# Tuning a nanobody against a Cyclobacteriaceae phage protein

The target is a phage protein from Cyclobacteriaceae.

Target sequence: MISEKELKELKARLPYGYFKKTIEKSGMSERSVAYFFSGQSYNLDIHAAAIQVADEYEELKAVKLKRKNAVSHG

Starting nanobody, numbered sequentially rather than by an antibody scheme: QVQLAESGGGLVQPGGSLRLSCSASGGISGIVYMGWYRQAPGKQRELVASILGYRFPRTNYADSVKGRFTISRDNVEKRVYLEMNNLKPEDTAVYYCNARQNGVNYWGQGTQVTVSS

The predicted pose of the binder on its target:
Amino acid sequence: MISEKELKELKARLPYGYFKKTIEKSGMSERSVAYFFSGQSYNLDIHAAAIQVADEYEELKAVKLKRKNAVSHG
Amino acid sequence: QVQLAESGGGLVQPGGSLRLSCSASGGISGIVYMGWYRQAPGKQRELVASILGYRFPRTNYADSVKGRFTISRDNVEKRVYLEMNNLKPEDTAVYYCNARQNGVNYWGQGTQVTVSS
Repeated sequence: MISEKELKELKARLPYGYFKKTIEKSGMSERSVAYFFSGQSYNLDIHAAAIQVADEYEELKAVKLKRKNAVSHG
Repeated sequence: QVQLAESGGGLVQPGGSLRLSCSASGGISGIVYMGWYRQAPGKQRELVASILGYRFPRTNYADSVKGRFTISRDNVEKRVYLEMNNLKPEDTAVYYCNARQNGVNYWGQGTQVTVSS
């Protein structure tokens, strides 16, 4: 389902604390999430949760950039 | 409760094109996984295309539609699209929009696509 390369690319997008955030968003057990990130198993809900964590991190970075620019003009 | 509504089906000649649309409502914040499935008479429902994520989406296609079909989404309007080109008689089926959220699959009522001369 997910290749080792795809998994590495996903992990590169994730913020500090991504493991706990993925547990929270997926509602899956710590062990299941660990197996997903180690490549030992695949779970669509965990994969979707991890993507959501990554996407929210990118949005947070974009918001911080916009706030910094707005303060600079003020 | 996620609610899905498909549109855009119809009758088209071989080689023609159709664009299916699906709107989603009623879910919590974002719906990360959406897809299109199809079911021809006497056959099992099969995946056609899926999209996972909304900023850096991962797409997947059935081998039979690669290069001809394109899945895309509008995250602002919570819509997913299936652009179907170079349609063939074997693409004739009822097409279903699917969303998966919190381990639960949601399905639309389906839209008929018929490819016939």

All structures and binding changes here are computational predictions, not laboratory observations.

## CDR1, CDR2 and the target's acidic helix

The first design is Ser29Glu + Tyr33Arg + Gly53Ser, and predicted binding is reduced. In the starting nanobody, Tyr33 rests against target Leu44, Gly53 grazes target Ile51, and Ser29 has no lasting partner. The variant cannot be placed reliably, so its contacts are unknown. Arginine may suit leucine less well than an aromatic ring does, but the three effects cannot be separated. The starting sequence remains the reference, the best design so far on which the next is built.

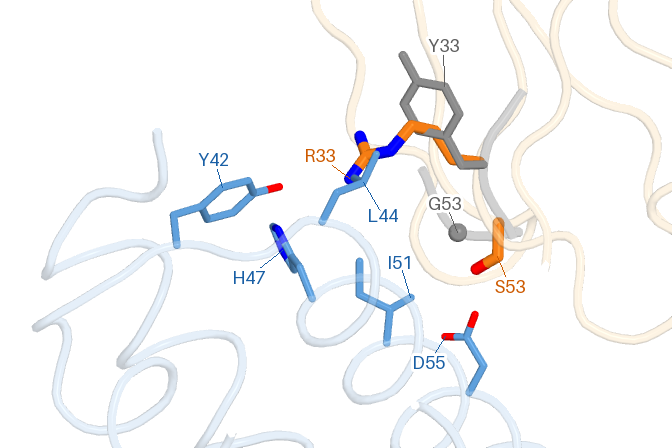
Tyr33Arg and Gly53Ser laid onto the earlier pose, with old side chains gray, new ones orange, and target residues including Leu44 and Ile51 blue. Here and below, any dashes link polar atoms that lie close in one sampled model; some don't hold up in repeat predictions, and the text doesn't count them.

With Gly30Arg + Phe56Glu + Gln101Asp, predicted binding is essentially unchanged. Of the original binder residues, only Phe56 has a steady contact, lying against target Arg13. Glutamate could in principle pair with that arginine, but the new binding mode is too uncertain to tell. The reference stays.

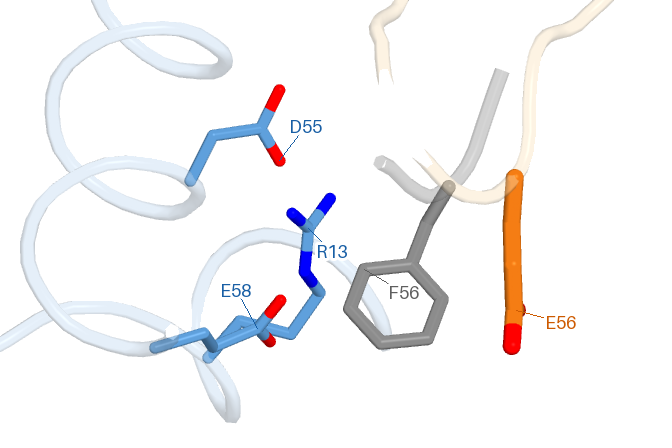
Phe56Glu with target Arg13, Asp55 and Glu58.

Gly30Arg + Tyr54Lys + Gly103Ser improves predicted binding and becomes the reference. Where binder Gly30 has no stable contact, Arg30 lies along target Glu56 and forms a salt bridge with Glu59. Binder Lys54, like the tyrosine it replaces, only brushes the target, while Ser103 hydrogen bonds to target Asp45, as the glycine backbone does before the change. A positive side chain reaching an acidic patch is a plausible source of the gain, although Gly30Arg brings no net benefit in the previous combination.

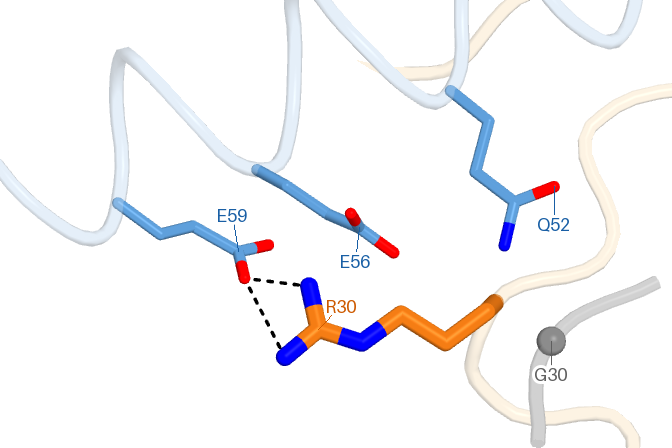
Gly30Arg with target Gln52, Glu56 and Glu59.

For Arg30Asn + Tyr33Gln + Phe56Trp, predicted binding is weaker, and the design is dropped. Asparagine is short and neutral, so it cannot keep the salt bridge to target Glu59, and glutamine removes the ring beside target Leu44. Binder Phe56 only skims target Arg13 in this reference. No dependable model shows what the larger tryptophan does.

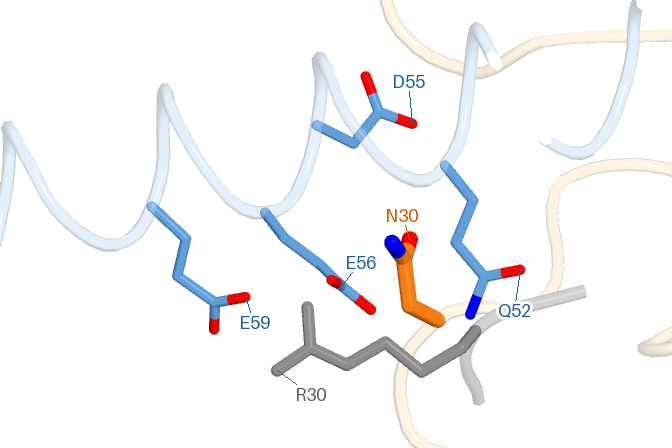
Arg30Asn with target Gln52, Asp55, Glu56 and Glu59.

Arg30Asn + Gly53Leu + Arg55Asn also reduces predicted binding and is set aside. In the reference, binder Arg30 pairs with target Glu59 and binder Arg55 with target Glu58. Neutralizing both probably lessens attraction to this acidic helix, and leucine may crowd the place where glycine approaches target Ile51. Both ideas rest on the old contacts, since the variant has no well-defined placement.

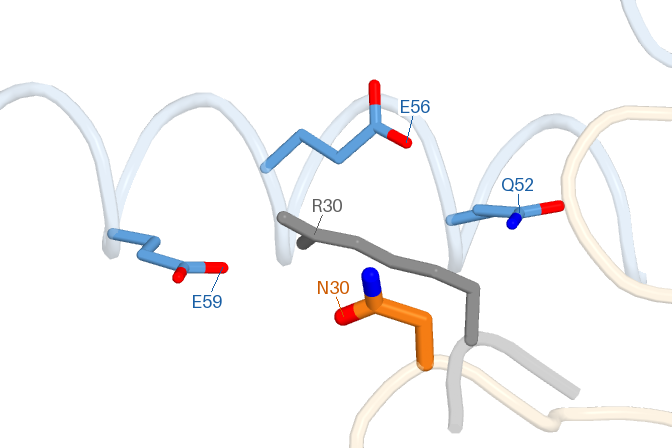
Arg30Asn with target Gln52, Glu56 and Glu59.

## The hydrophobic patch and its polar rim

With Leu52Ile + Gln101Arg, the modelled interface deteriorates, so the reference holds. Binder Leu52 nestles among target Leu44, His47, Ala48 and Ile51, a largely nonpolar patch, while binder Gln101 just reaches target Gln52. Isoleucine keeps the hydrophobic character but branches closer to the backbone, and arginine adds length and charge. Without a trustworthy structure, this design alone cannot say which matters.

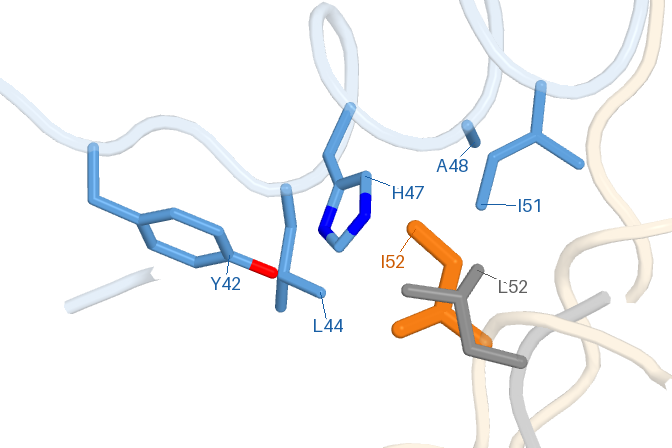
Leu52Ile with target Leu44, His47, Ala48 and Ile51.

Next is Arg100His + Asn102Asp + Ser103Tyr, whose predicted binding is weaker. In the reference, target Asp45 takes a salt bridge from binder Arg100 and a hydrogen bond from binder Ser103, while binder Asn102 lightly touches target Lys25. Histidine is shorter than arginine and mostly neutral, and tyrosine is much bulkier than serine, so CDR3 may lose its fit around that aspartate. The new arrangement is unresolved, and the replacements are not kept.

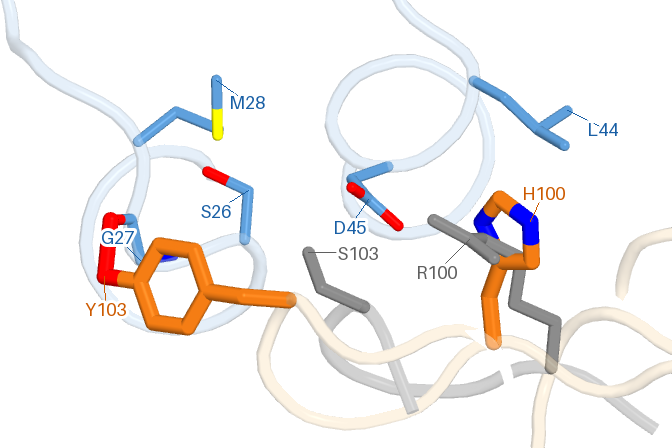
Ser103Tyr and Arg100His with target Ser26, Leu44 and Asp45.

Arg30Lys + Tyr33Val + Phe56Leu gives reduced predicted binding and is discarded. The replacements look mild, keeping a positive charge for target Glu59 and nonpolar surface for target Leu44 and Arg13. However, valine has much less reach than tyrosine, and lysine lacks arginine's flat, hydrogen-bonding end. Shape may therefore matter as well as chemical class, though no reliable complex is available to check.

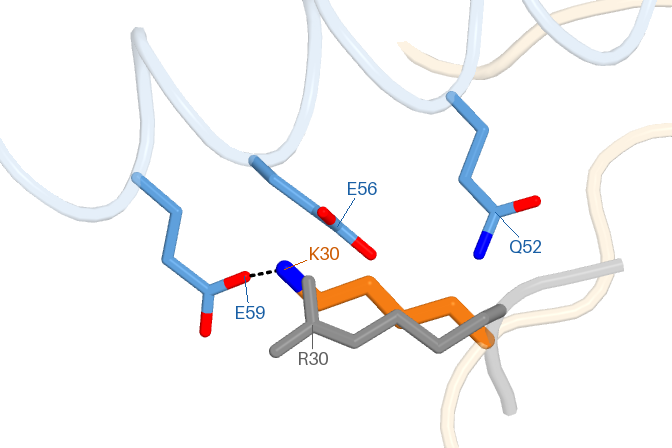
Arg30Lys with target Gln52, Glu56 and Glu59.

For Leu52Ile + Lys54Tyr + Phe56Ser, predicted binding is stronger, making this the new reference. The restored binder Tyr54 lies against target Asp55 and hydrogen bonds to it through its backbone, where lysine makes only glancing contact. Binder Arg55 settles against the same aspartate. Binder Ile52 keeps target His47, Ala48 and Ile51 but lets go of Leu44, and binder Ser56 merely brushes target Asp55 and Glu58.

There are other losses: binder Arg30 leaves target Glu56, and binder Arg58 gives up a hydrogen bond to the backbone of target Met1. Closer seating of CDR2 on target Asp55 plausibly outweighs them. Leu52Ile is evidently tolerated here, which casts suspicion on Gln101Arg in their earlier pairing.

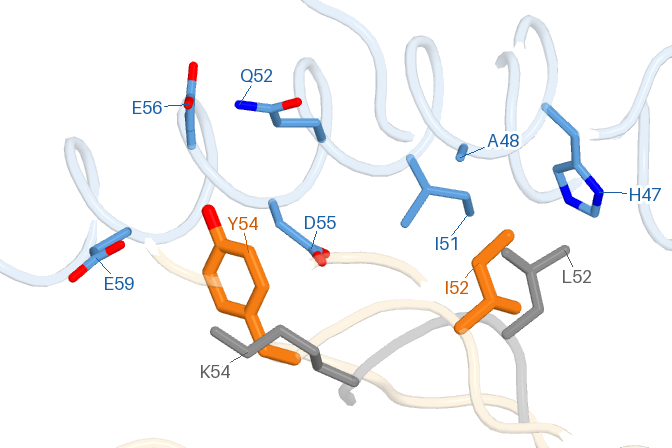
Leu52Ile and Lys54Tyr with target His47, Ala48, Ile51 and Asp55.

Gln101Arg + Ser103Gly weakens predicted binding and is not carried forward. In the current reference, binder Ser103 hydrogen bonds to the backbone of target Ser26 and leans on target Asp45, while binder Gln101 grazes target Gln52. Neither new residue finds a steady partner. CDR2 changes too: Tyr54 loses its backbone bond to target Asp55, and binder Arg55 comes near the like-charged target Arg13. The cost may thus extend beyond the altered loop.

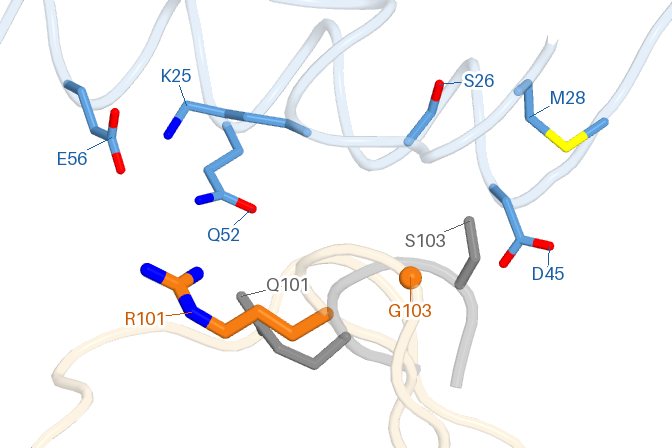
Ser103Gly and Gln101Arg with target Lys25, Ser26, Asp45 and Gln52.

## CDR2 from target Asp55 to the target's N-terminus

With Tyr54His + Gln101Ser, predicted binding is sharply reduced, and the reference stands. Histidine has the same backbone as tyrosine and could in principle keep the hydrogen bond to target Asp55, but the tyrosine ring may be what seats that backbone. Serine also shortens a side chain that only just reaches target Gln52. The variant has no credible bound position, so the size of the loss is not fully explained.

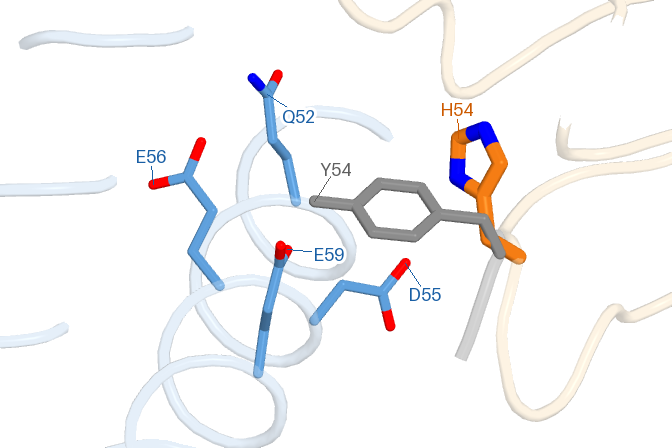
Tyr54His with target Gln52, Asp55, Glu56 and Glu59.

Gly53Ser + Arg55Val + Arg58Trp makes the modelled interface deteriorate badly. Binder Arg58 forms a salt bridge with target Glu6 in the reference. Tryptophan instead hydrogen bonds to that glutamate and spreads over target Met1, Ile2, Glu6, Tyr42 and His47, which looks attractive in isolation.

But the nanobody shifts. Binder position 55 moves from target Asp55 and Glu59 to Glu6, and binder Ser53 lacks glycine's light contact with target Ile51 and Asp55. Binder Tyr54 comes away from target Asp55, and binder Ser103 loses its bond to target Ser26. Extensive new packing apparently does not pay for unseating the rest, and the design is dropped.

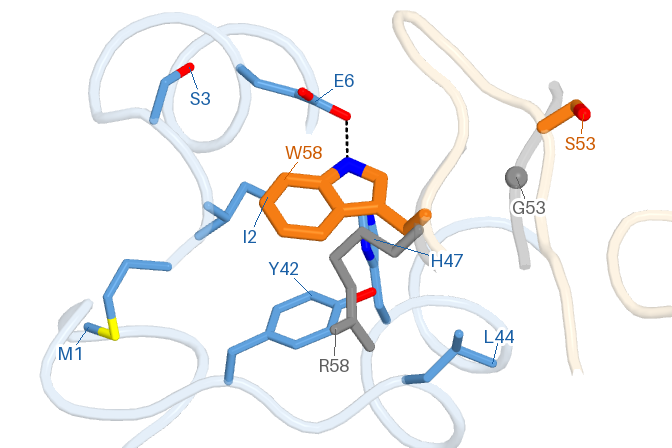
Arg58Trp and Gly53Ser, with the old binder laid onto the new pose, beside target Met1, Ile2, Glu6, Tyr42 and His47.

## CDR3 near target Lys25 and Gln52

With Ile28Ser + Met34Trp + Ser103Gly, the modelled interface improves, and all three replacements enter the reference. Binder Gly103 trades serine's contacts with target Ser26 and Asp45 for a backbone-to-backbone hydrogen bond with target Lys25. Neighbouring binder Asn102 gains a hydrogen bond to target Gln52. Glycine's flexibility may permit this arrangement, but context matters, since it makes no such bond alongside Gln101Arg. Binder positions 28 and 34 have no steady target contact before or after, so any contribution from them is presumably indirect.

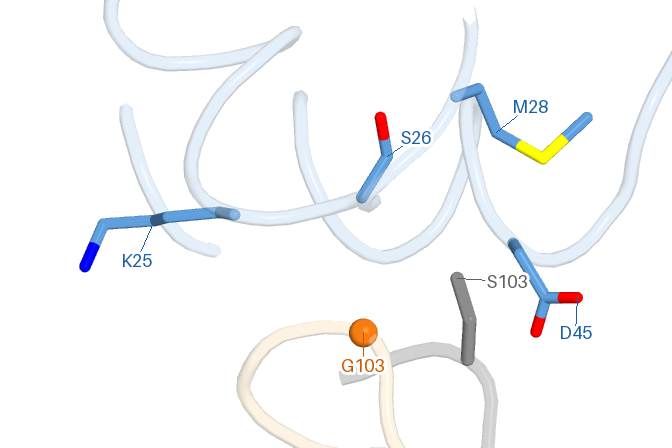
Ser103Gly with target Lys25, Ser26, Met28 and Asp45.

Arg30Ile + Asn102Asp gives stronger predicted binding and takes over as the reference. Binder Asp102 keeps asparagine's backbone and side-chain hydrogen bonds to target Gln52 and adds a salt bridge with target Lys25, though it also sits near the negative target Glu56. Binder Ile30 gives up the salt bridge to target Glu59 without finding another partner, and binder Arg55 leaves that glutamate too.

The new charge pair is the likeliest benefit, although it is not tested alone. Asn102Asp also appears in the earlier, unfavourable CDR3 design, so it may need suitable neighbours such as binder Arg100 and Gly103.

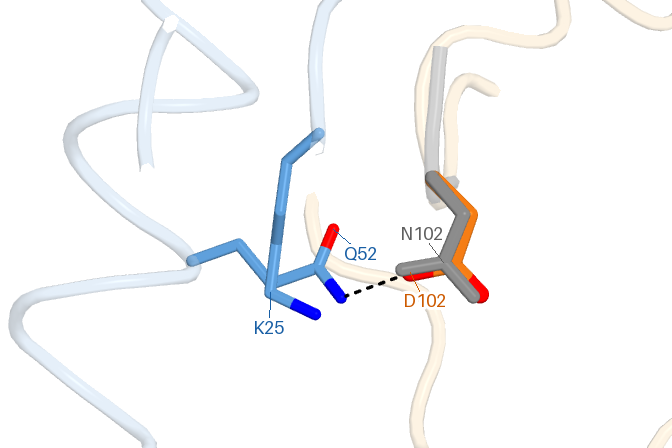
Asn102Asp with target Lys25 and Gln52.

## Charged positions across CDR2 and CDR3

For Tyr54Asn + Arg55Asp, predicted binding is far weaker, leaving the reference in place. Both original binder residues lie against target Asp55, with Tyr54 also supplying its backbone hydrogen bond. The design removes the ring and puts a negative charge opposite target Asp55, Glu58 and Glu59. Repulsion and lost packing are reasonable explanations, but the variant's geometry is uncertain.

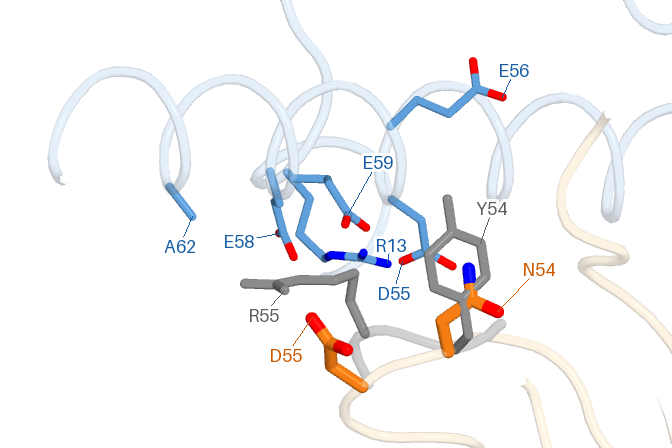
Arg55Asp and Tyr54Asn laid onto the earlier pose, with target Arg13, Asp55, Glu58 and Glu59.

Gly53Pro + Arg100Asn + Asp102Leu greatly reduces predicted binding and is rejected. Asparagine cannot reproduce the salt bridge from binder Arg100 to target Asp45, and offers less surface to target Leu44. Leucine can neither pair with target Lys25 nor form a side-chain hydrogen bond to target Gln52. Proline may also distort CDR2 where glycine skirts target Ile51 and Asp55. With no settled structure, the loss cannot be apportioned.

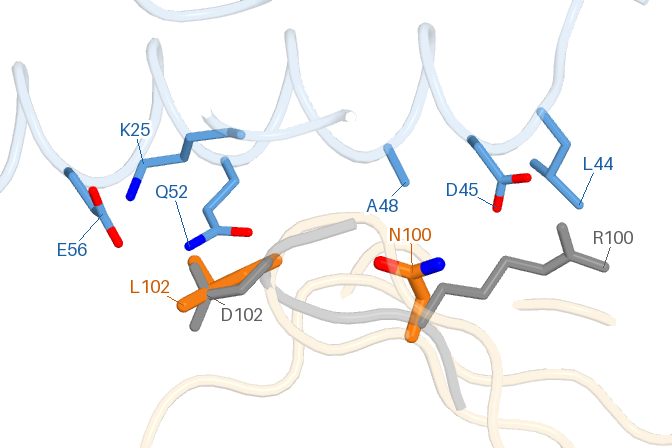
Asp102Leu and Arg100Asn laid onto the earlier pose, with target Lys25, Leu44, Asp45 and Gln52.

With Arg55Leu + Gln101Val + Asp102Asn, predicted binding is much weaker, and the reference is retained. The design removes the positive charge beside target Asp55 and the negative charge paired with target Lys25, and puts a branched side chain where glutamine brushes target Gln52. Asparagine at binder position 102 is compatible with earlier references, so the other replacements may well share the cost. The new contacts cannot be assigned with confidence.

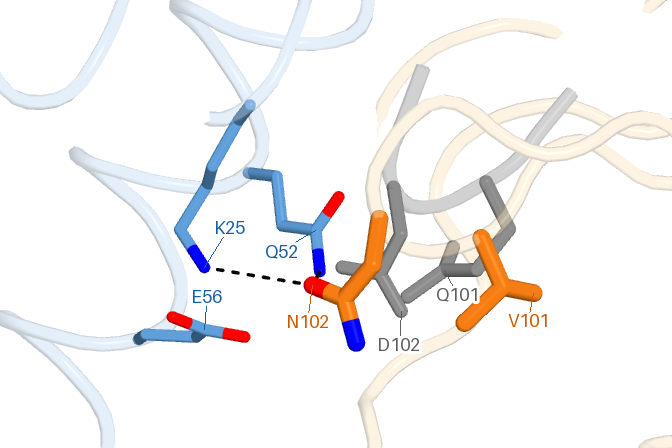
Asp102Asn and Gln101Val with target Lys25, Gln52 and Glu56.

## The whole interface

The best design overall is the starting nanobody with Ile28Ser + Gly30Ile + Met34Trp + Leu52Ile + Phe56Ser + Asn102Asp. Its predicted binding is far stronger than at the start, and its interface is modelled with confidence.

Final sequence: QVQLAESGGGLVQPGGSLRLSCSASGGSSIIVYWGWYRQAPGKQRELVASIIGYRSPRTNYADSVKGRFTISRDNVEKRVYLEMNNLKPEDTAVYYCNARQDGVNYWGQGTQVTVSS

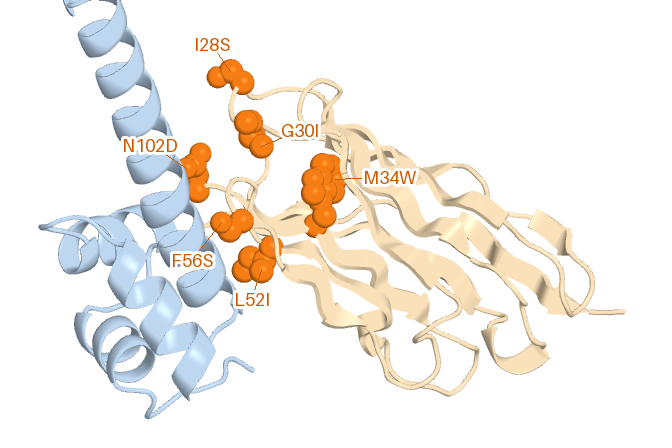
The whole final complex, with the target pale blue, the binder pale orange, and side chains that differ from the start as orange spheres.

The predictions favor a binder that covers the target's nonpolar patch and matches the charges around it. At the centre, binder Val32 covers target Ala48, Ile51 and Gln52, Tyr33 meets target Leu44, and isoleucine or leucine at position 52 fits against target His47, Ala48 and Ile51. Val32 is never varied, so its role rests on the structure alone.

In CDR2, they favor glycine at 53, tyrosine at 54 and arginine at 55 against target Asp55, plus arginine at 58 for salt bridges with target Glu6 and Glu9. In CDR3, they favor arginine at 100 for target Asp45, aspartate at 102 for target Lys25 and Gln52, and, in this setting, glycine at 103 for a backbone bond to target Lys25. Neither a positive charge at binder position 30 nor a ring at 56 appears necessary.

The predictions argue against removing the ring at binder position 33, enlarging Gly53, taking the positive charge from 55, 58 or 100, or replacing Gln101 despite its faint contact. Every design that does so has weaker predicted binding, though always with other replacements present. They also argue against bulky additions that gain local contacts while pulling CDR2 away from target Asp55.